Substitutions in a minibinder against a LAGLIDADG homing endonuclease domain

The target is a LAGLIDADG homing endonuclease domain-containing protein from Hadesarchaea archaeon B3_Hades.

Target sequence: MKALTGYEQGFLEGVIDGEGHLYAYESRQQKKWTHWHVGLSIANNSKKLLEKVEQIVGKGSWICKNGKSWELRYSSNTLRWLLPQLNLIVNREKKEKILKILSILKHGRNRFTPSYDNRIRAILSIKSP

Starting binder: SPKAEEGALYATFAGIVYKVVNKELVPVPPEEVPEELKGLNKGEPSEDDMYEFMYEMYKRILQ

Predicted complex (target, then binder):
């Protein structure tokens, strides 16, 4: 866990609101159980921008290169300590929803009972299957 | 020095570089790894990280 400086917070806020995608979605195996994917994706043509993000936040979960574009990914474990330190504007609502979801998704509980899944779907304003 | 193939999709995960070939993630032998992808893959992923990586990559590959 790292306490961000004011400069680091401002930089990440700008990058995440400008280039970032906060996501939370489910994948299902034979309708028996759900795996919730919660994370952050940052894509940019500048590898140096993403290297700066890694200098502040730490190594990502993975990196993709597609043509000229680079993409850096962080998982829910990073978001648990990172998002509370950031004042996002464009992504304010999504940040708040993700923090609620992560309070339900306690450590090592990405596979769930139906009651947890419906609470998460309600937070995301999506229909139950 | 090997260069990234134009138009190819690459990903780094858990110390391995993958290239998408015929809609599959194929590990790239270390001696063939493009220079710009070297050194990007440090970390110790969890089982959930592996599942998420595979799901996300194949979702993208198969779109």
């Amino acid at each position: 866990m790292k306490a961000l400086t004011g400069y680091e917070q401002g930089f990440l806020e700008g990058v995440i609101d400008g280039e970032g995608h906060l996501y939370a979605y489910e994948s299902r195996q034979q309708k028996k159980w759900t795996h919730w994917h919660v994370g952050l994706s940052i894509a940019n043509n500048s590898k140096k921008l993403l290297e700066k993000v890694e200098q502040i936040v730490g190594k990502g979960s993975w990196i993709c290169k597609n043509g000229k574009s680079w993409e850096l990914r962080y998982s829910s474990n990073t978001l648990r300590w990172l998002l509370p330190q950031l004042n996002l504007i464009v992504n304010r609502e999504k940040k708040e929803k993700i923090l609620k979801i992560l309070s339900i998704l306690k450590h090592g509980r990405n596979r769930f009972t139906p009651s947890y899944d419906n609470r998460i779907r309600a937070i995301l304003s999506i229909k139950s299957p | 020095s090997p260069k990234a193939e134009e138009g190819a999709l690459y990903a780094t995960f858990a110390g391995i570089v993958y290239k998408v070939v015929n809609k599959e993630l194929v590990p790239v032998p270390p001696e063939e790894v493009p220079e710009e992808l070297k050194g990007l893959n440090k970390g110790e992923p969890s089982e959930d990280d592996m599942y998420e990586f595979m799901y996300e990559m194949y979702k993208r590959i198969l779109q």

All structures and binding effects described here were inferred by computation, and none was observed experimentally.

Variant 1. Glu36Lys decreased predicted affinity. In a binder loop, Glu36 had formed a salt bridge with target Lys65 and rested against Trp70. Lysine kept the Trp70 contact and hydrogen-bonded to the backbone of target Gly67, but the bridge was gone. The binder shifted, and its Tyr10 changed backbone partners from target Lys65 to Cys64. An acid probably suits this spot beside a lysine.

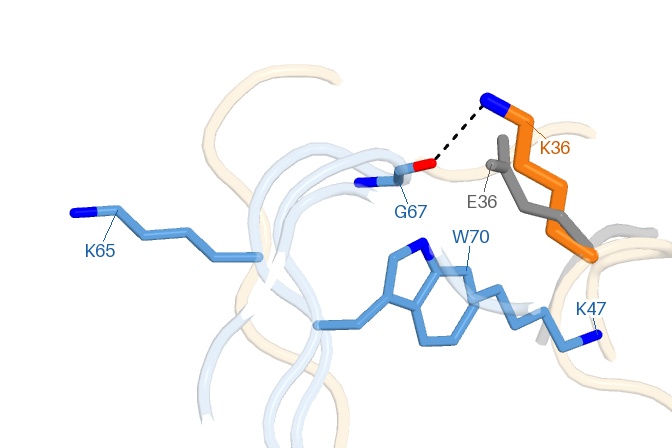
Glu36Lys near target Lys47, Lys65, Gly67 and Trp70, with the old side chain gray, the new one orange and target residues blue. These views use one predicted model apiece and draw its polar contacts as dashes; the description keeps to bonds found in a majority of the models.

Variant 2. Glu52Lys was disfavored by the calculation. Glu52, in the binder's helix, had lain against target His37 and Trp62. Lysine touched His35 and His37 but left Trp62. Binder Asp48 gained a hydrogen bond to His35, while binder Tyr51 lost its bond to Gln29. A long, positive side chain seemed a poorer match for this aromatic patch.

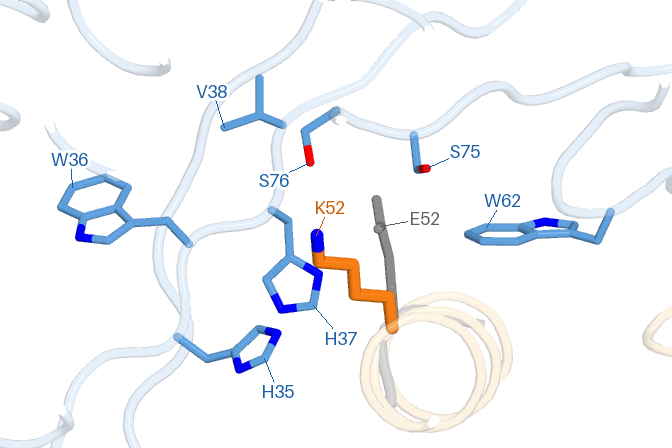
Glu52Lys with target His35, His37 and Trp62.

Variant 3. Arg60Glu left predicted affinity essentially unchanged, so the starting sequence remained the working design. Further along the helix, Arg60 had paired with target Glu71 while sitting near the like-charged Arg73. Glutamate removed both interactions and put its own negative charge near Glu71. With target charges of both signs nearby, neither residue may have had much net advantage.

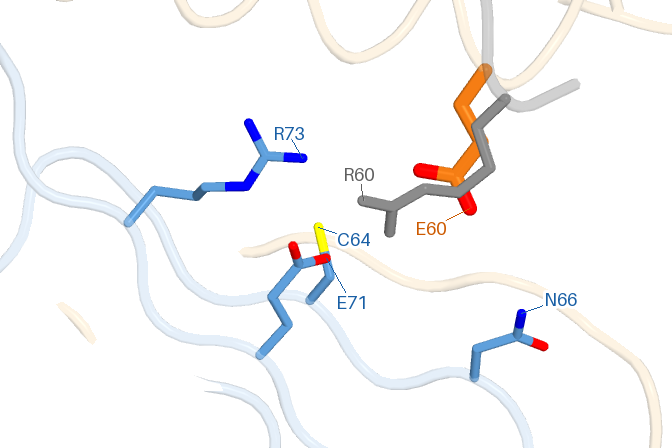
Arg60Glu with target Glu71 and Arg73.

Variant 4. With Leu40Lys, predicted affinity decreased. This binder loop leucine had made a nonpolar contact with target Ile63. Lysine preserved it and added a salt bridge to target Glu51, but also approached target Lys47. Repulsion there, or the cost of holding a charge beside isoleucine, may have outweighed the new bridge.

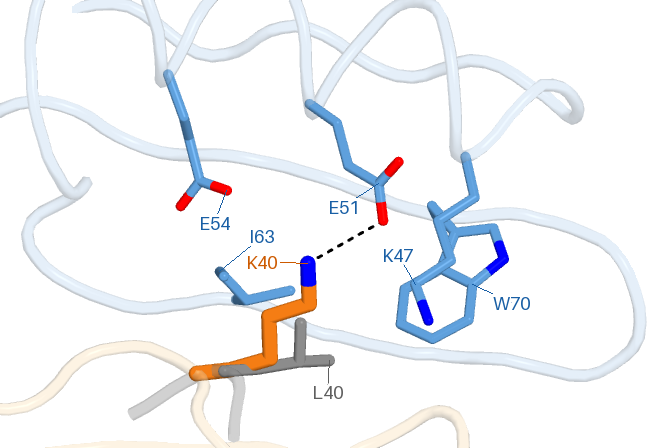
Leu40Lys with target Lys47, Glu51 and Ile63.

Variant 5. Glu6Asp + Glu52Asp was favored by the calculation and became the working design. Binder position 6, in a loop, had no lasting target contact with either residue. At 52, aspartate stayed against target Trp62 and hydrogen-bonded to His35 and His37, where glutamate had only packed against His37 and Trp62. The shorter acid plausibly placed its carboxylate better, although neither substitution was tested alone.

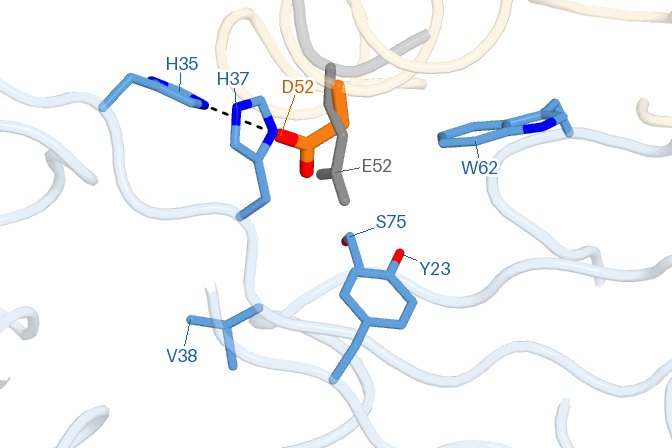
Glu52Asp with target His35, His37 and Trp62.

Variant 6. Glu56Pro was strongly disfavored by the calculation. Glu56, in the binder's helix, had hydrogen-bonded to target Tyr25, leaned on Trp62 and formed a salt bridge with Arg73. The proline variant could not be placed reliably on the target. Proline lacks both the carboxylate and the backbone NH that a helix needs, so the damage may have extended beyond local contacts.

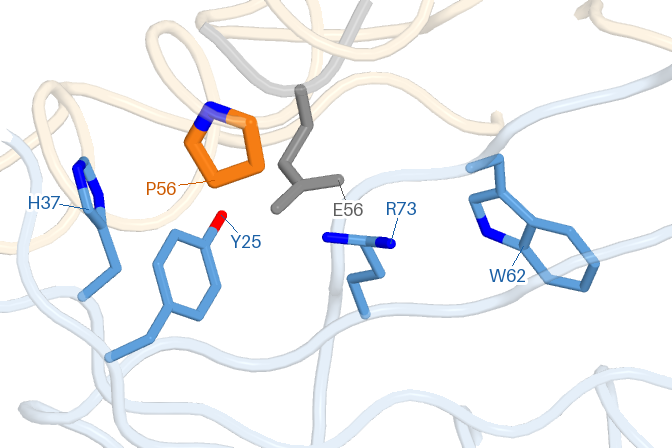
Glu56Pro with target Tyr25, Trp62 and Arg73.

Variant 7. Phe13Ile made no appreciable difference to predicted affinity and was not kept. Both side chains packed against target Trp62 from the binder's first strand. An aromatic ring apparently was not required there.

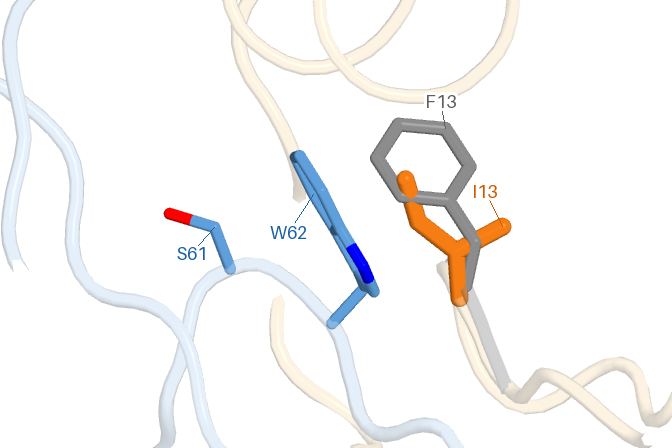
Phe13Ile with target Ser61 and Trp62.

Variant 8. Predicted affinity decreased with Ala11Met. In the same binder strand, alanine had only grazed target Ile63 and Cys64. Methionine packed against Ile63 and formed a backbone hydrogen bond with it, but binder Tyr10 lost its backbone bond to Lys65, and binder Ala4 and Leu9 lost their packing. The extra bulk probably disturbed how the binder and target strands lay together.

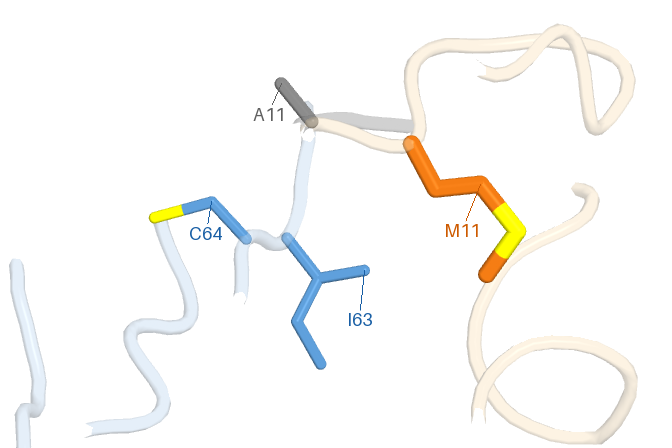
Ala11Met with target Ile63 and Cys64.

Variant 9. Thr12Leu was neutral in the calculation, and threonine stayed. Binder Thr12 had joined the strands through a backbone hydrogen bond with target Ile63. Leucine retained that bond and added side-chain contact with Ile63, while binder Leu37 reached target Lys65. The added packing brought no clear predicted benefit.

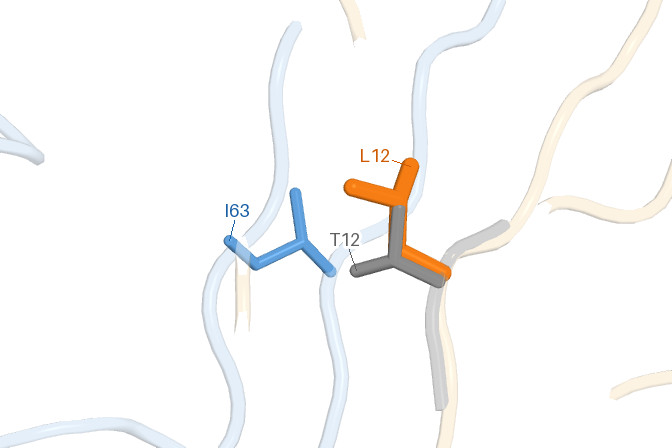
Thr12Leu with target Ile63.

Variant 10. Thr12Asn decreased predicted affinity sharply. Asparagine lost threonine's backbone bond to target Ile63 and only brushed Ser61 and Trp62. The pairing also rearranged, with binder Leu9 replacing Tyr10 as the backbone partner of target Lys65. Asparagine is polar and a poor strand former, which may explain why it failed where leucine was tolerated.

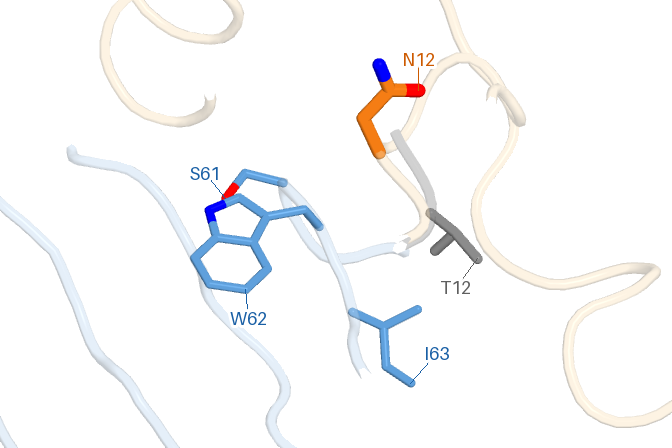
Thr12Asn with target Ser61, Trp62 and Ile63.

Variant 11. Asp49Glu increased predicted affinity and was carried into the working design. Early in the binder's helix, Asp49 had hydrogen-bonded to Ser75 in a target loop. Glutamate kept the bond and also packed against that serine. Its extra methylene probably allowed a closer fit without giving up the carboxylate.

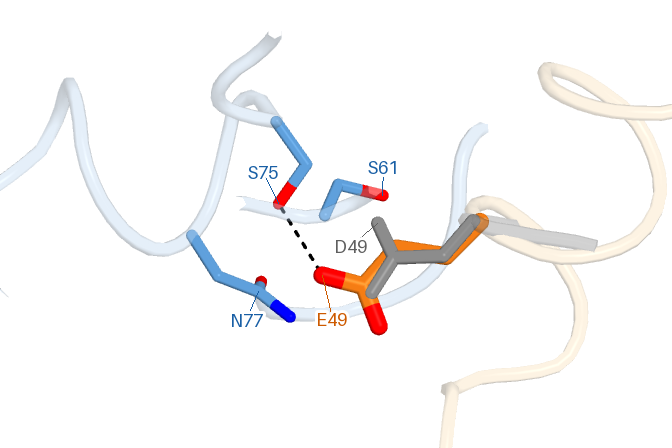
Asp49Glu with target Ser61, Ser75 and Asn77.

Variant 12. The calculation heavily disfavored Phe53Arg. From the binder's helix, Phe53 had packed against target Trp62, whereas arginine yielded no dependable binding arrangement. No new contacts could be assessed, but a flexible, charged group was probably a poor replacement for a nonpolar ring at this site.

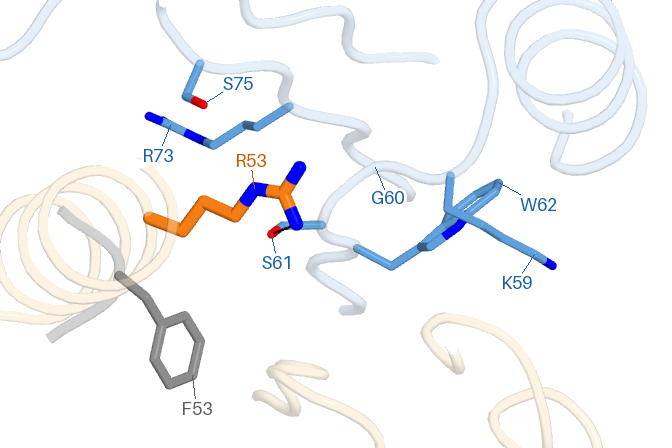
Phe53Arg with target Ser61, Trp62 and Arg73.

Variant 13. Tyr55Met + Arg60Thr caused a large decrease in predicted affinity. On the binder's helix, Tyr55 had covered target Tyr25, Ser27 and His37, and Arg60 had bridged to Glu71. With both replaced, the binder's position became uncertain. The earlier tolerance of Arg60Glu cast some suspicion on position 55, but the two effects could not be separated.

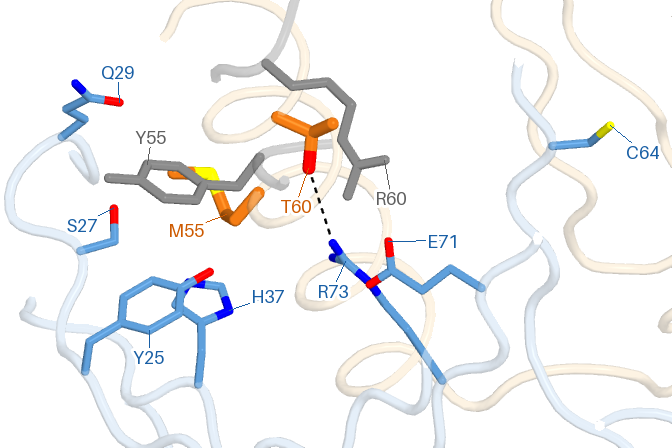
Tyr55Met + Arg60Thr with target Tyr25, Ser27, His37, Glu71 and Arg73.

Variant 14. Phe13Leu + Lys42Tyr was disfavored by the calculation. Leucine in the binder's strand made only glancing contact with target Trp62, where phenylalanine had packed. In the binder's loop, Lys42 had scarcely reached target Lys59, while tyrosine lay against Lys59, Gly60 and Ile63 and hydrogen-bonded to Glu54. Weaker Trp62 packing may have outweighed those gains, though either substitution could have been responsible.

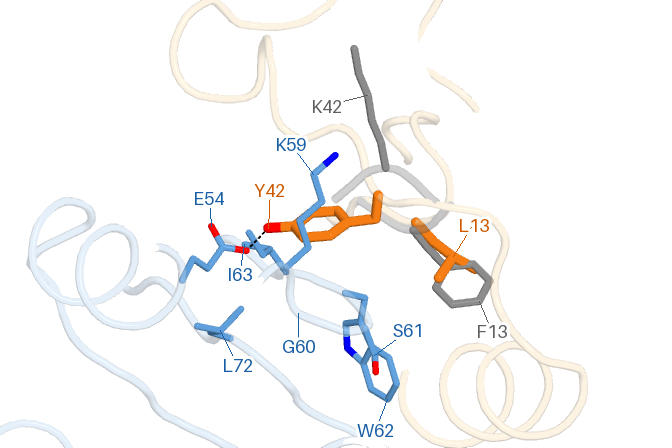
Phe13Leu + Lys42Tyr with target Glu54, Lys59, Gly60, Trp62 and Ile63.

Variant 15. Predicted affinity decreased steeply with Tyr55Pro. The tyrosine's packing across target Tyr25, Ser27 and His37 shrank to a faint contact with His37. The binder moved, and its Tyr10 lost the backbone bond to target Lys65. Distortion of the helix by proline probably compounded the loss of the ring.

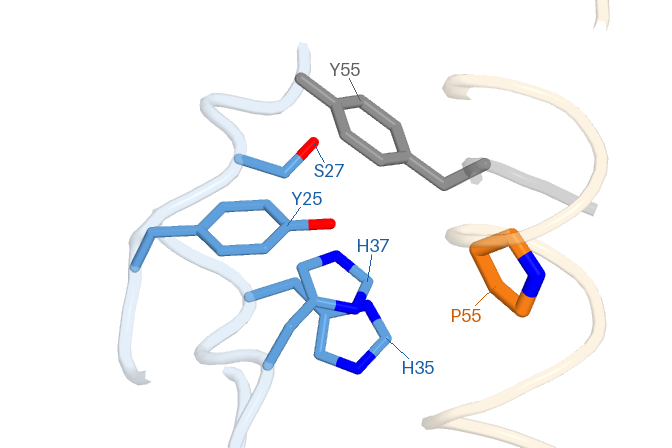
Tyr55Pro with target Tyr25, Ser27 and His37.

Variant 16. Thr12Val was favored by the calculation and joined the working design. Valine preserved the backbone bond to target Ile63, and binder Leu37 gained contact with target Lys65. That contact had also appeared with the neutral Thr12Leu, so it did not explain the improvement alone. Valine may have done best by combining threonine's strand-friendly branching with leucine's nonpolar character.

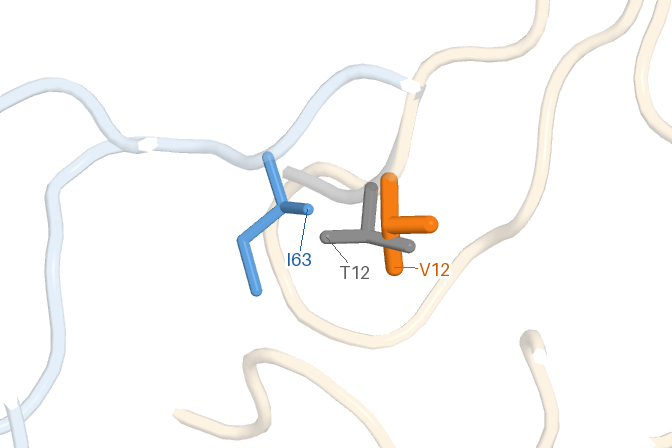
Thr12Val with target Ile63.

Variant 17. Phe53Tyr greatly decreased predicted affinity. Instead of packing on target Trp62 like phenylalanine, tyrosine hydrogen-bonded to its backbone and lay against Ser61 and Ile63. The binder shifted and lost the backbone bond between its Tyr10 and target Lys65. Together with the arginine result, this suggested that the site accommodated polar groups poorly, even a single hydroxyl.

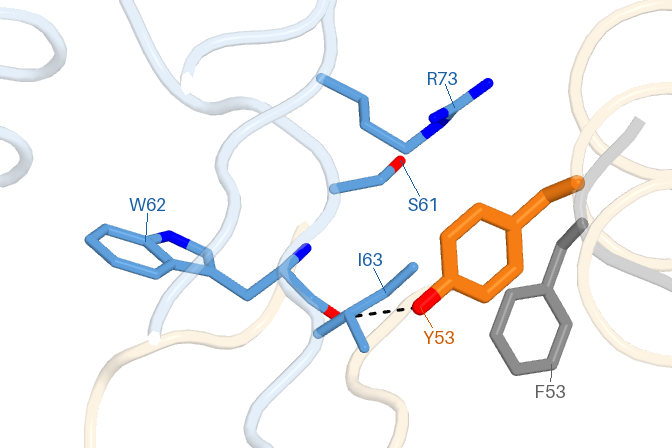
Phe53Tyr with target Ser61, Trp62 and Ile63.

Variant 18. Tyr55Thr + Glu56Met left predicted affinity about level and was not adopted. Threonine gave up the tyrosine's packing, only skimming target Ser27 and His37. Methionine lost glutamate's hydrogen bond to Tyr25 and salt bridge to Arg73, but spread across Tyr23, Tyr25, His37 and Trp62. That nonpolar coverage may have compensated. Neither original residue was indispensable in this combination, which supported helix disruption as a cause of the proline results.

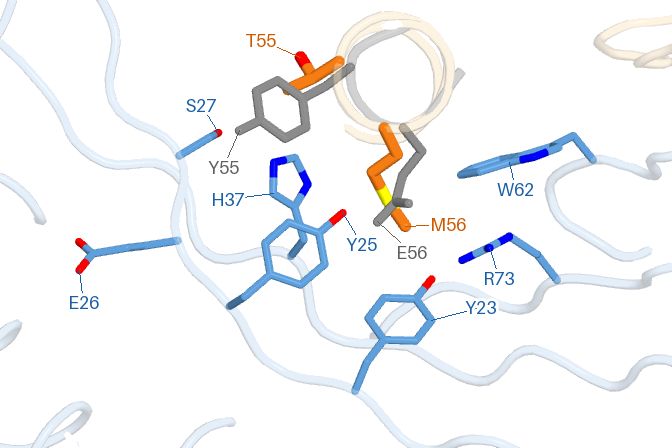
Tyr55Thr + Glu56Met with target Tyr23, Tyr25, Ser27, His37, Trp62 and Arg73.

The best design overall was variant 16, carrying Glu6Asp + Thr12Val + Asp49Glu + Glu52Asp. The calculation favored it strongly over the start and modelled its interface with confidence.

Final binder: SPKAEDGALYAVFAGIVYKVVNKELVPVPPEEVPEELKGLNKGEPSEDEMYDFMYEMYKRILQ

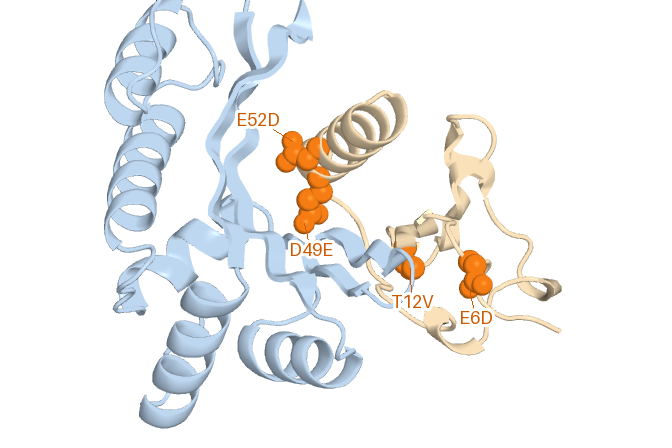
The final complex, with the target pale blue, the binder pale orange and side chains that differ from the start as orange spheres.

Against this target, the predictions favored a binder strand paired with target Ile63 and Lys65 through the backbones of binder positions 12 and 10. Valine was the best residue tried at 12, small alanine was preferred to methionine at 11, and phenylalanine or isoleucine served at 13 against target Trp62. In the binder's loop, they favored acidic Glu36 beside target Lys65 and nonpolar Leu40 against Ile63.

On the binder's helix, the predictions favored Phe53 against target Trp62, Glu49 reaching Ser75 and, within a paired substitution, Asp52 bonding to His35 and His37. The aromatic surface around target Tyr25 could be covered by binder Tyr55 with Glu56, or about equally well by threonine with methionine. Binder position 60 accepted either charge. The choices to avoid, by these predictions, were proline at 55 or 56, arginine or tyrosine at 53, asparagine at 12, and lysine at 36, 40 or 52. New contacts did not pay in any variant that gave up the backbone bond between binder Tyr10 and target Lys65.